# Substitutions in an antibody Fv against a DUF559 protein

The target was a DUF559 domain-containing protein from the Bacteroidota/Chlorobiota group.

Target sequence: MNNKIIPYNPKLKEFARTLRKNSTLNEVLLWKRIKNKAFGVEFHRQVPMLEYIVDFYCHELKLAIEVDGNIHDFSYLEDAQRQGEIEKYGVKFIRFSNEEIKYNMFSVILALDEKIKELQMEQEEVPSDPTKEE

Starting Fv, numbered sequentially along each chain: VH: QVQLQQWGAGLLKPSETLSLTCGVYGESVSSYPWSWVRQPPGKRLEWIGEISGSGSTNYHPSLKSRVTISLDMSKNQFSLNLTSVTAADTAVYFCARVRGYYLKRFDPWGQGTLVTVSS VL: DIQMTQSPSFVSASVGDRVTITCRASQGVLYNLAWYQQKPGKAPKLVIYAADDLQSGVPSRFSGSGSGTEFTLTISSLQPEDFATYYCQHGINGYSFGQGTKLEIK

Here is the predicted structure of the unmutated complex.
């Protein structure tokens, strides 16, 4: 699942644009910390995928960041199906609560930095398993 | 092919509790959100509420104090309870599957149950 | 809460006619708009979702258009089985339906 574009419903483009204009406080707070390649990789906001929109996404690492407990009223089941469908395309998820972002941004930044470094190392490592070329 | 079949008592007296059940066939009740919608005679469809497969609920504000929607994972069913009914609650009640995450719609629907609240 | 208003409330038309039904939302709903067909004594049936996407199994004479606040459902050549009441629905922060448009054959 390397550089394949994840298909999405194009009608979600306009909805994604509206979500970017009407970002929640915690989305704004997190965006301020990750924008402009603050972690050495580029994130985008409100990225359409399949029938869904992901809060923040890094194309290079296939890393999605989700702010859990958003006012958008998504059920746990809808989230599990959504995440599972998107993960089939090689996307990895990291999730933060509204409370963590609002009251403990330091922990959010540490967790995110560690996840990014982990994914960068996985992409750069040469396979050492002699069976990987099979 | 998901199919919905619903059942429950159709004739109530004021102050009783409306209780309906919807059986889900061809899919796990945990796989989608499920909704109840009603239609008073000669009037528009009115959304009542929904429940996710994990049990999270969202109710129409005007009914929130009287509505409970529940899951039964072992029977693959979901249910509606509406307390303290009055004549205004007379309607055909439908269960439905919620499709879409942002572009939401209902498909399929149950067959409908007429509930009449008499005096 | 977003109010959905349909027009006309009632259409009388002949087989083969082109019929257009309009739905107006009190606030923008982008493409979050579905159309349902309901025959007497039956559950609604999804016809169009996402403003203009045809539901599987629905004849291609049905089409939808619009975005934002104004939407239309069109039946390009009316058939006897299209005789029903049609409802629009948005799904933004809950759900609301239009009051319906009853389509009768002359």
């Amino acid at each position: 699942m390397n550089n394949k574009i994840i298909p999405y419903n194009p009608k979600l483009k306009e909805f994604a644009r509206t979500l970017r204009k009407n970002s929640t406080l915690n989305e704004v707070l997190l965006w301020k910390r990750i924008k402009n390649k603050a972690f050495g990789v580029e994130f985008h906001r409100q990225v359409p995928m399949l029938e869904y929109i992901v809060d923040f996404y890094c194309h290079e690492l296939k890393l999605a960041i989700e702010v859990d407990g958003n006012i958008h009223d998504f059920s746990y089941l809808e989230d599990a199906q959504r995440q599972g469908e998107i993960e089939k395309y090689g996307v990895k998820f990291i999730r933060f609560s509204n409370e963590e972002i609002k009251y403990n941004m330091f922990s959010v930044i540490l967790a995110l930095d560690e996840k990014i470094k982990e994914l960068q190392m996985e992409q750069e490592e040469v396979p050492s398993d002699p069976t990987k070329e099979e | 092919q998901v199919q919905l079949q619903q059942w429950g008592a159709g004739l109530l007296k004021p102050s009783e509790t409306l209780s309906l059940t919807c059986g889900v066939y061809g899919e796990s009740v945990s796989s989608y959100p499920w909704s109840w919608v009603r239609q008073p005679p000669g009037k528009r469809l009115e959304w009542i509420g929904e429940i996710s497969g994990s049990g999270s609920t969202n109710y129409h504000p005007s009914l929130k104090s009287r509505v409970t929607i529940s899951l039964d994972m072992s029977k693959n069913q979901f249910s509606l309870n509406l307390t303290s009914v009055t004549a205004a609650d007379t309607a055909v009640y439908f269960c439905a599957r919620v499709r879409g995450y942002y572009l939401k719609r209902f498909d399929p629907w149950g067959q409908g149950t007429l509930v009449t609240v008499s005096s | 809460d977003i109010q959905m208003t349909q027009s006309p409330s009632f259409v009388s038309a002949s087989v083969g006619d082109r019929v257009t039904i309009t739905c107006r939302a009190s606030q923008g709903v982008l493409y979050n708009l579905a159309w349902y067909q309901q025959k007497p004594g039956k559950a609604p049936k999804l016809v169009i979702y996402a403003a203009d996407d045809l539901q599987s199994g629905v004849p291609s004479r049905f089409s939808g258009s619009g975005s934002g606040t104004e939407f239309t459902l069109t039946i390009s050549s009316l058939q006897p089985e299209d005789f029903a009441t049609y409802y629009c629905q948005h799904g933004i922060n809950g759900y609301s339906f239009g009051q319906g448009t009853k389509l009768e054959i002359k």

All structures and binding effects here were predicted from modelled interfaces, not measured.

## VH S31N and VL N32S

On a quick pass, VH S31N with VL N32S seemed to help predicted binding. In CDR-H1, VH Asn31 rested against target Gln81, which serine had only grazed, while VL Ser32 brushed target Phe15. The Fv also shifted, bringing VH Glu50 and Ser52 onto target Leu77 and VH Tyr101 onto target Tyr76. That broader contact may explain the gain, and this mutant became the current lead.

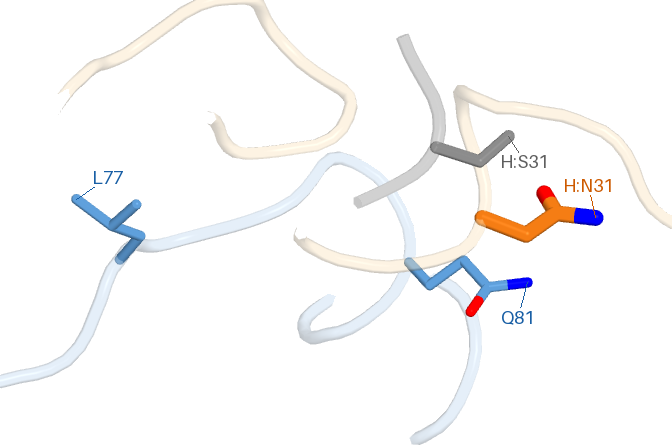
VH S31N near target Leu77 and Gln81, with the old side chain gray, the new one orange and target residues blue. Here and below, any dashes link polar atoms that lie close in one sampled model; only those that persist from model to model count as bonds in the text.

## VH Y101W and VL N93K

With VH Y101W and VL N93K, the Fv was predicted to bind about as strongly as the current lead, which stayed in place. The larger CDR-H3 ring traded target Tyr76 for Leu77, Glu78 and Asp79. VL Lys93 lost asparagine's hydrogen bonds to target Asp73 and Ser75, so gains and losses may have cancelled.

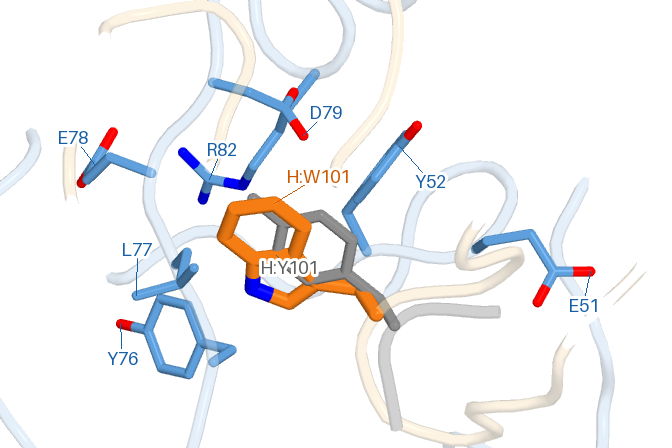
VH Y101W among target Tyr52, Tyr76, Leu77, Glu78, Asp79 and Arg82.

## VH Y101R and VL N93S

The takeaway for VH Y101R with VL N93S was that predicted binding held steady, and neither was kept. In a shifted pose, VH Arg101 formed a salt bridge with target Asp79 but sat near target Arg82, whose like charge may have offset it. VL Ser93 made no lasting contact.

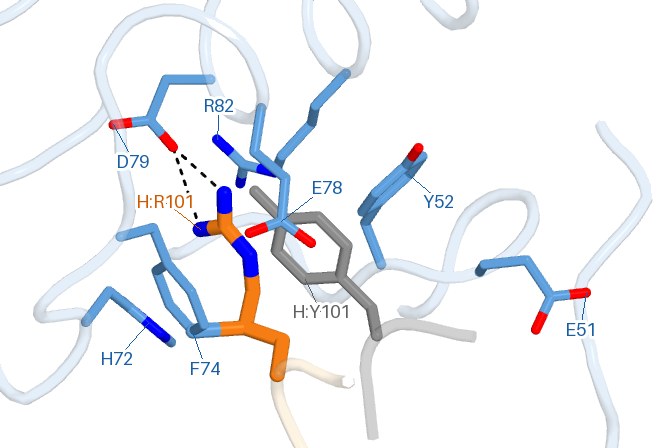
VH Y101R near target Phe74, Asp79 and Arg82.

## VH I51Y and VL S32W

Judged against the current lead, the mutant with VH I51Y and VL S32W had a looser predicted hold. VH Tyr51 lost isoleucine's faint touch on target Leu77, while VL Trp32 lay against target Leu12 and Phe15. The added bulk may have displaced the Fv, since VH Glu50 and Ser52 left target Leu77.

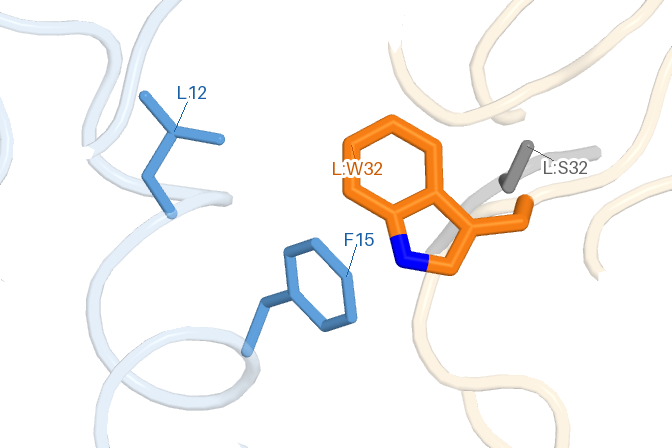
VL S32W beside target Leu12 and Phe15.

## VH S30L, Y101F, Y102Q and L103Q

With VH S30L, Y101F, Y102Q and L103Q, predicted binding suffered. VH Leu30 gained a backbone hydrogen bond to target Ser75, and VH Phe101 still met target Tyr52 and Arg82. But VH Gln102 lost tyrosine's contacts with target Tyr52, Phe74 and Tyr76, and VH Gln103 left target Phe15. Polar amides probably suited this hydrophobic patch poorly.

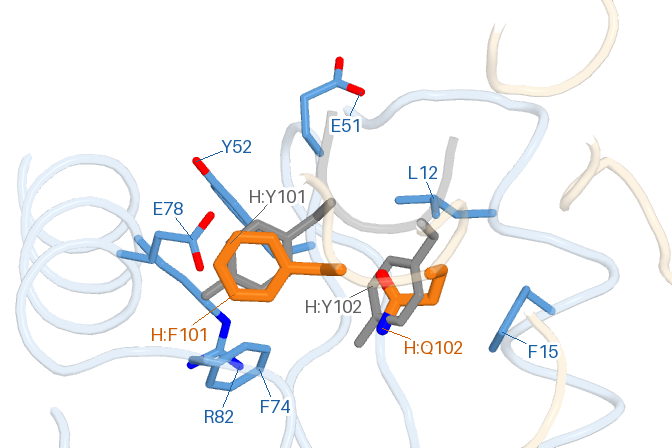
VH Y102Q and Y101F near target Leu12, Phe15, Tyr52, Phe74 and Arg82.

## VH Y101N and VL I92L

VH Y101N with VL I92L looked binding-neutral in the model and was not adopted. VH Asn101 kept target Tyr52 and Tyr76 but lost Arg82, and VL Leu92 kept target Phe15 but lost Phe74. A ring at VH position 101 appeared dispensable here.

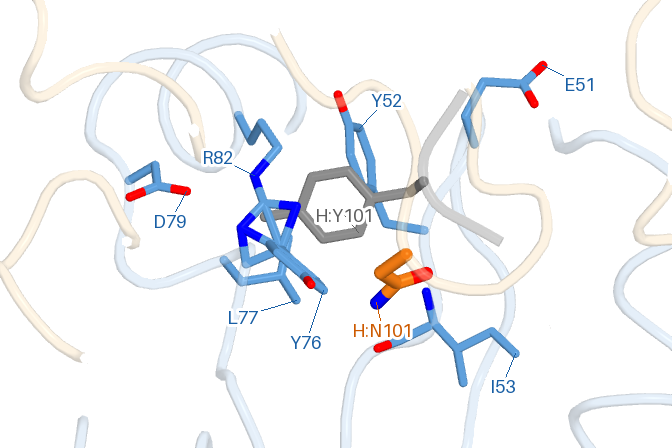
VH Y101N near target Tyr52, Tyr76 and Arg82.

## VH T57Y and VL S32V

Given VH T57Y and VL S32V, the Fv was expected to bind less strongly. VH Tyr57 found no stable partner where threonine had skimmed target Leu77. VL Val32 pressed on target Phe15, but hydrogen bonds from VL Ala50 to target Lys11 and VL Asn93 to target Ser75 disappeared, perhaps outweighing that contact.

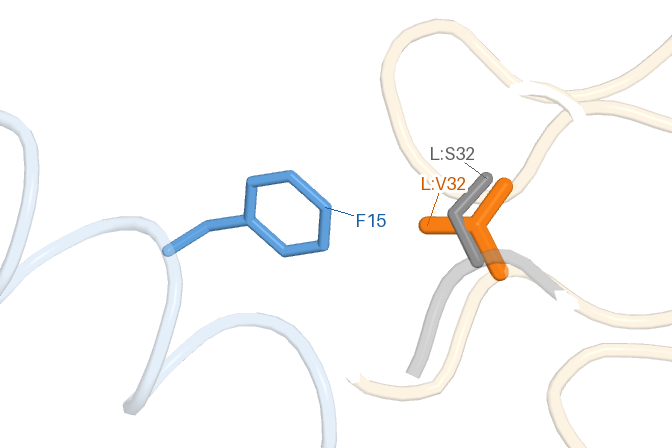
VL S32V beside target Phe15.

## VH N31R, Y101R, Y102H and VL L30S

For VH N31R, Y101R and Y102H with VL L30S, predicted binding deteriorated sharply. No reliable pose emerged, so the new contacts were unknown. VH Tyr102 and VL Leu30 had both covered target Phe15 and Phe74, and smaller, more polar replacements plausibly weakened that packing.

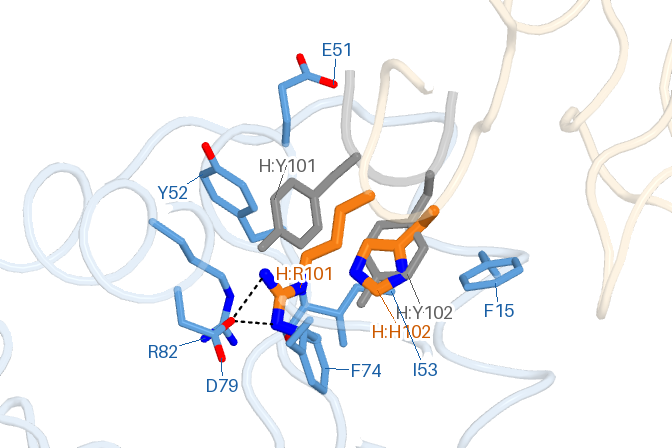
VH Y102H and Y101R with target Phe15, Tyr52, Ile53, Phe74, Asp79 and Arg82.

## VH Y102S and L103N

The VH Y102S and L103N mutant had a far looser predicted hold than the current lead, and could not be placed with confidence. Both original residues had lain against target Phe15, with the tyrosine also reaching Leu12 and Ile53. This again suggested that the CDR-H3 tip needed large, nonpolar surfaces.

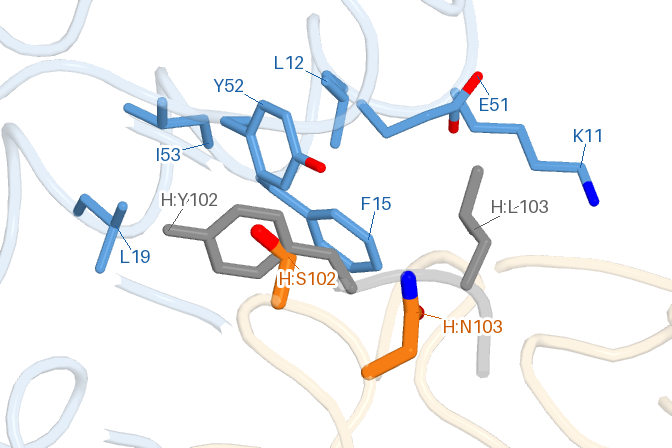
VH Y102S and L103N with target Leu12, Phe15, Leu19 and Ile53.

## VH S52A, Y101W, K104L and VL N93K

With VH S52A, Y101W and K104L plus VL N93K, predicted binding improved, and all four entered the current lead. VH Trp101 spread over target Tyr52, Tyr76, Leu77, Glu78 and Arg82 and hydrogen-bonded to Asp79. VH Ala52 and Leu104 gave up hydrogen bonds but stayed on target Leu77 and Tyr76, respectively. VL Lys93 rested on target Asp73, and VL Gly91 and Tyr95 newly engaged target Tyr76.

VH Y101W with VL N93K had been neutral, so the gain apparently needed one or both of the other substitutions, perhaps because they gave target Tyr76 and Leu77 less polar neighbours.

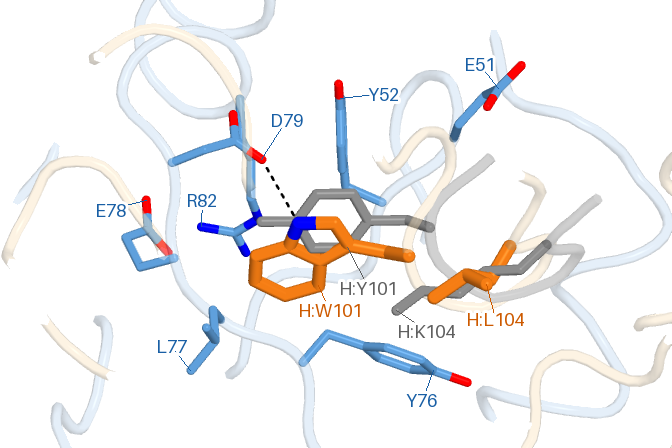
VH Y101W and K104L around target Tyr52, Tyr76, Leu77, Asp79 and Arg82.

## VH L104A, R105Q and VL L30P, Y95E

VH L104A and R105Q with VL L30P and Y95E seemed to hurt predicted binding badly, leaving no trustworthy pose. The replaced residues had supplied packing on target Tyr76 (VH Leu104, VL Tyr95), a salt bridge to target Glu51 (VH Arg105) and cover for target Glu14 and Phe15 (VL Leu30). Any of these could have mattered.

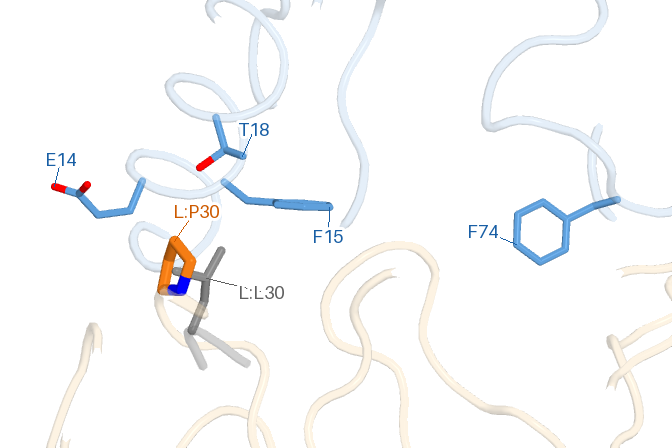
VL L30P with target Glu14, Phe15, Thr18 and Phe74.

## VH L104R and VL I92R

Carrying VH L104R and VL I92R, the Fv was predicted to bind less strongly. VH Arg104 met target Phe74 instead of Tyr76, while VL Arg92 left Phe74 and only skimmed target Phe15, Thr18 and Asp73. Long, charged side chains were probably a poor match for these aromatic rings.

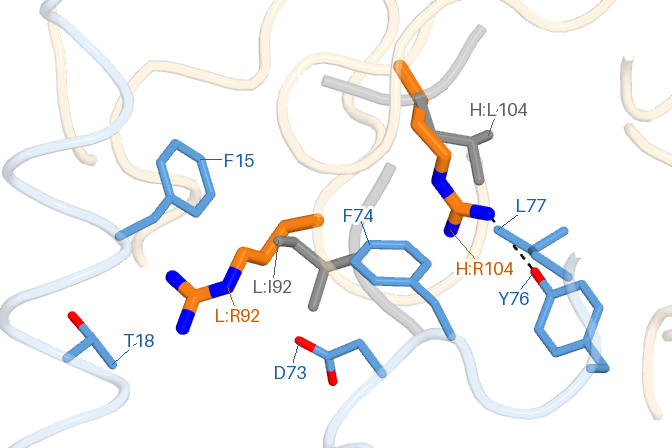
VL I92R and VH L104R near target Phe15, Asp73, Phe74 and Tyr76.

## VH R105F and VL L30D

For VH R105F with VL L30D, computed binding fell steeply, and the pose was unresolved. Phenylalanine could not reproduce the salt bridge to target Glu51. Aspartate put a negative charge where leucine had met target Glu14 and Phe15, possibly adding repulsion to lost packing.

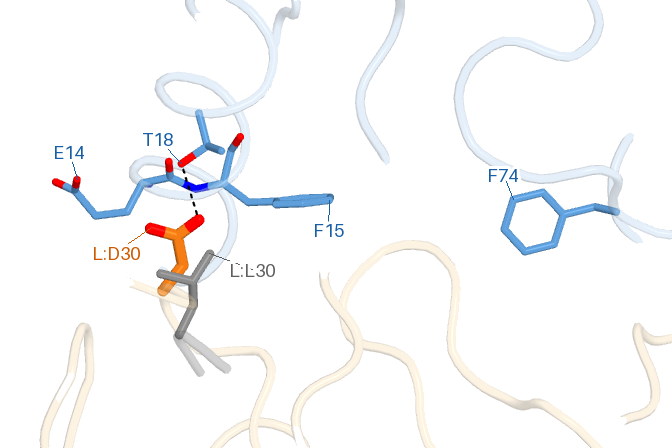
VL L30D with target Glu14, Phe15, Thr18 and Phe74.

## VH Y32H, Y102L and VL D53E, G91Q

Against the current lead, VH Y32H and Y102L with VL D53E and G91Q loosened the predicted hold. VL Glu53 preserved aspartate's bonds to target Asn9 and Lys11. However, VH His32 left target Gln81, VH Leu102 no longer reached target Leu19 or Tyr76, and VL Gln91 lost glycine's backbone hydrogen bond to Tyr76. The bridge from VH Arg105 to target Glu51 also broke, so the cost may have been shared.

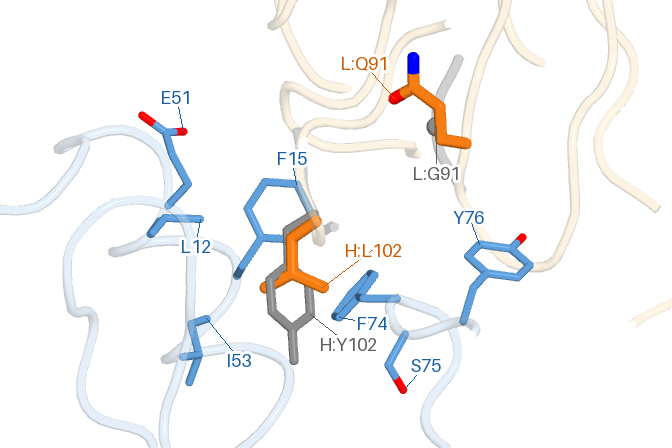
VH Y102L and VL G91Q near target Leu12, Phe15, Ile53, Phe74 and Tyr76.

## VH N31R, W101R, Y102H and VL L30S

With VH N31R, W101R and Y102H plus VL L30S, predicted binding suffered heavily. VH Arg31 and VL Ser30 hydrogen-bonded to the target backbone, and VH Arg101 formed a salt bridge with target Glu66, though close to the positive Arg82. VH His102 lost target Leu12, Leu19 and Tyr76, and VH Leu104, VL Gly91 and VL Tyr95 all let go of Tyr76. The new polar bonds apparently could not replace that contact.

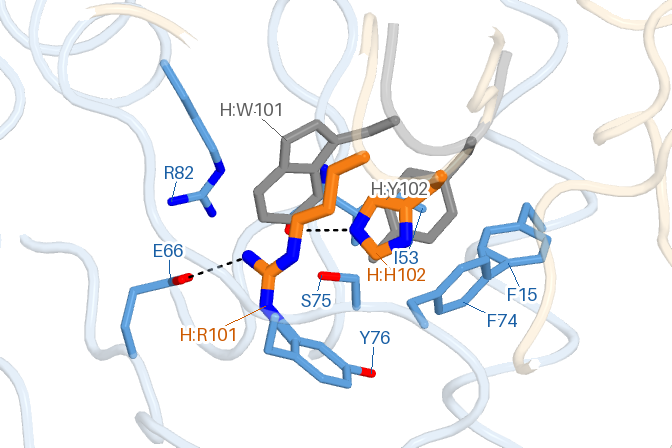
VH W101R and Y102H near target Phe15, Ile53, Glu66, Tyr76 and Arg82.

## VH P33S and VL I92A

VH P33S with VL I92A appeared to help binding in the model, and the pair joined the current lead. VH Ser33 only brushed target Leu77 and Asp79, where proline had rested on Asp79, and VL Ala92 kept isoleucine's contact with target Phe74. The contacts did not explain the gain.

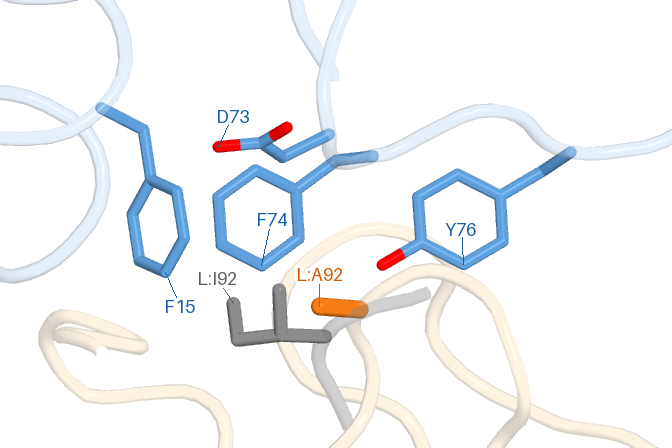
VL I92A near target Phe15, Asp73, Phe74 and Tyr76.

## VH R105L and VL L30I

With VH R105L and VL L30I, the Fv was expected to bind much less strongly, and no dependable pose was found. Isoleucine kept the hydrophobic character suited to target Phe15, hinting that the lost salt bridge to target Glu51 mattered. But VH Arg105 never changed without VL Leu30, so isoleucine's different branching could also have been responsible.

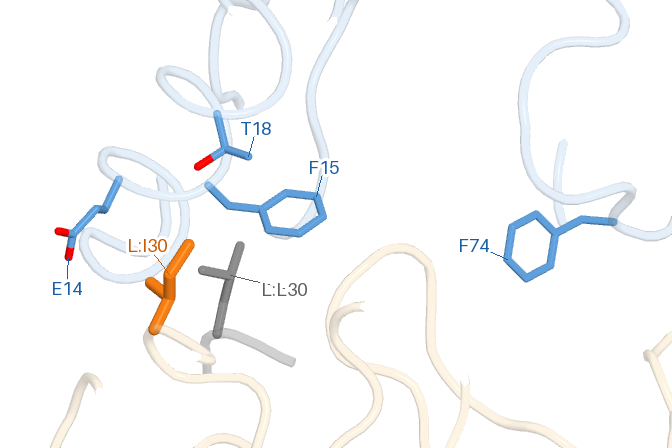
VL L30I with target Glu14, Phe15, Thr18 and Phe74.

## The final design and what the target wants

The best design carried VH S31N, P33S, S52A, Y101W and K104L with VL N32S, I92A and N93K. Its predicted binding was far better than the starting Fv's, with moderate confidence in the interface.

Final sequence: VH: QVQLQQWGAGLLKPSETLSLTCGVYGESVSNYSWSWVRQPPGKRLEWIGEIAGSGSTNYHPSLKSRVTISLDMSKNQFSLNLTSVTAADTAVYFCARVRGWYLLRFDPWGQGTLVTVSS VL: DIQMTQSPSFVSASVGDRVTITCRASQGVLYSLAWYQQKPGKAPKLVIYAADDLQSGVPSRFSGSGSGTEFTLTISSLQPEDFATYYCQHGAKGYSFGQGTKLEIK

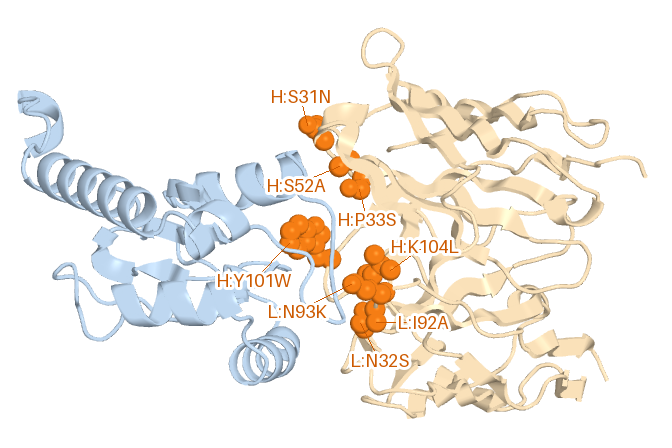
The final complex, with the target pale blue, the binder pale orange and side chains that differ from the start as orange spheres.

The predictions favored hydrophobic cover for the target's Leu12 and Phe15 helix and its Phe74 to Leu77 loop. VH Tyr102 bridged the two, supported by VH Leu103 and VL Leu30 on target Phe15. VH Trp101, VH Leu104 and VL Tyr95 surrounded target Tyr76, although VH position 101 had earlier tolerated other side chains. At the edges, the models retained opposite charges: VH Arg105 for target Glu51, and VL Asp52 and Asp53 for target Lys11.

Small residues were favored at VH positions 33 and 52 and VL positions 32, 91 and 92. Because substitutions always came in groups, individual effects remained inferences. On that basis, the predictions argued against shrinking VH Tyr102, replacing VL Leu30 or VH Arg105, enlarging VL Ser32, or placing arginine at VH position 104 and VL position 92.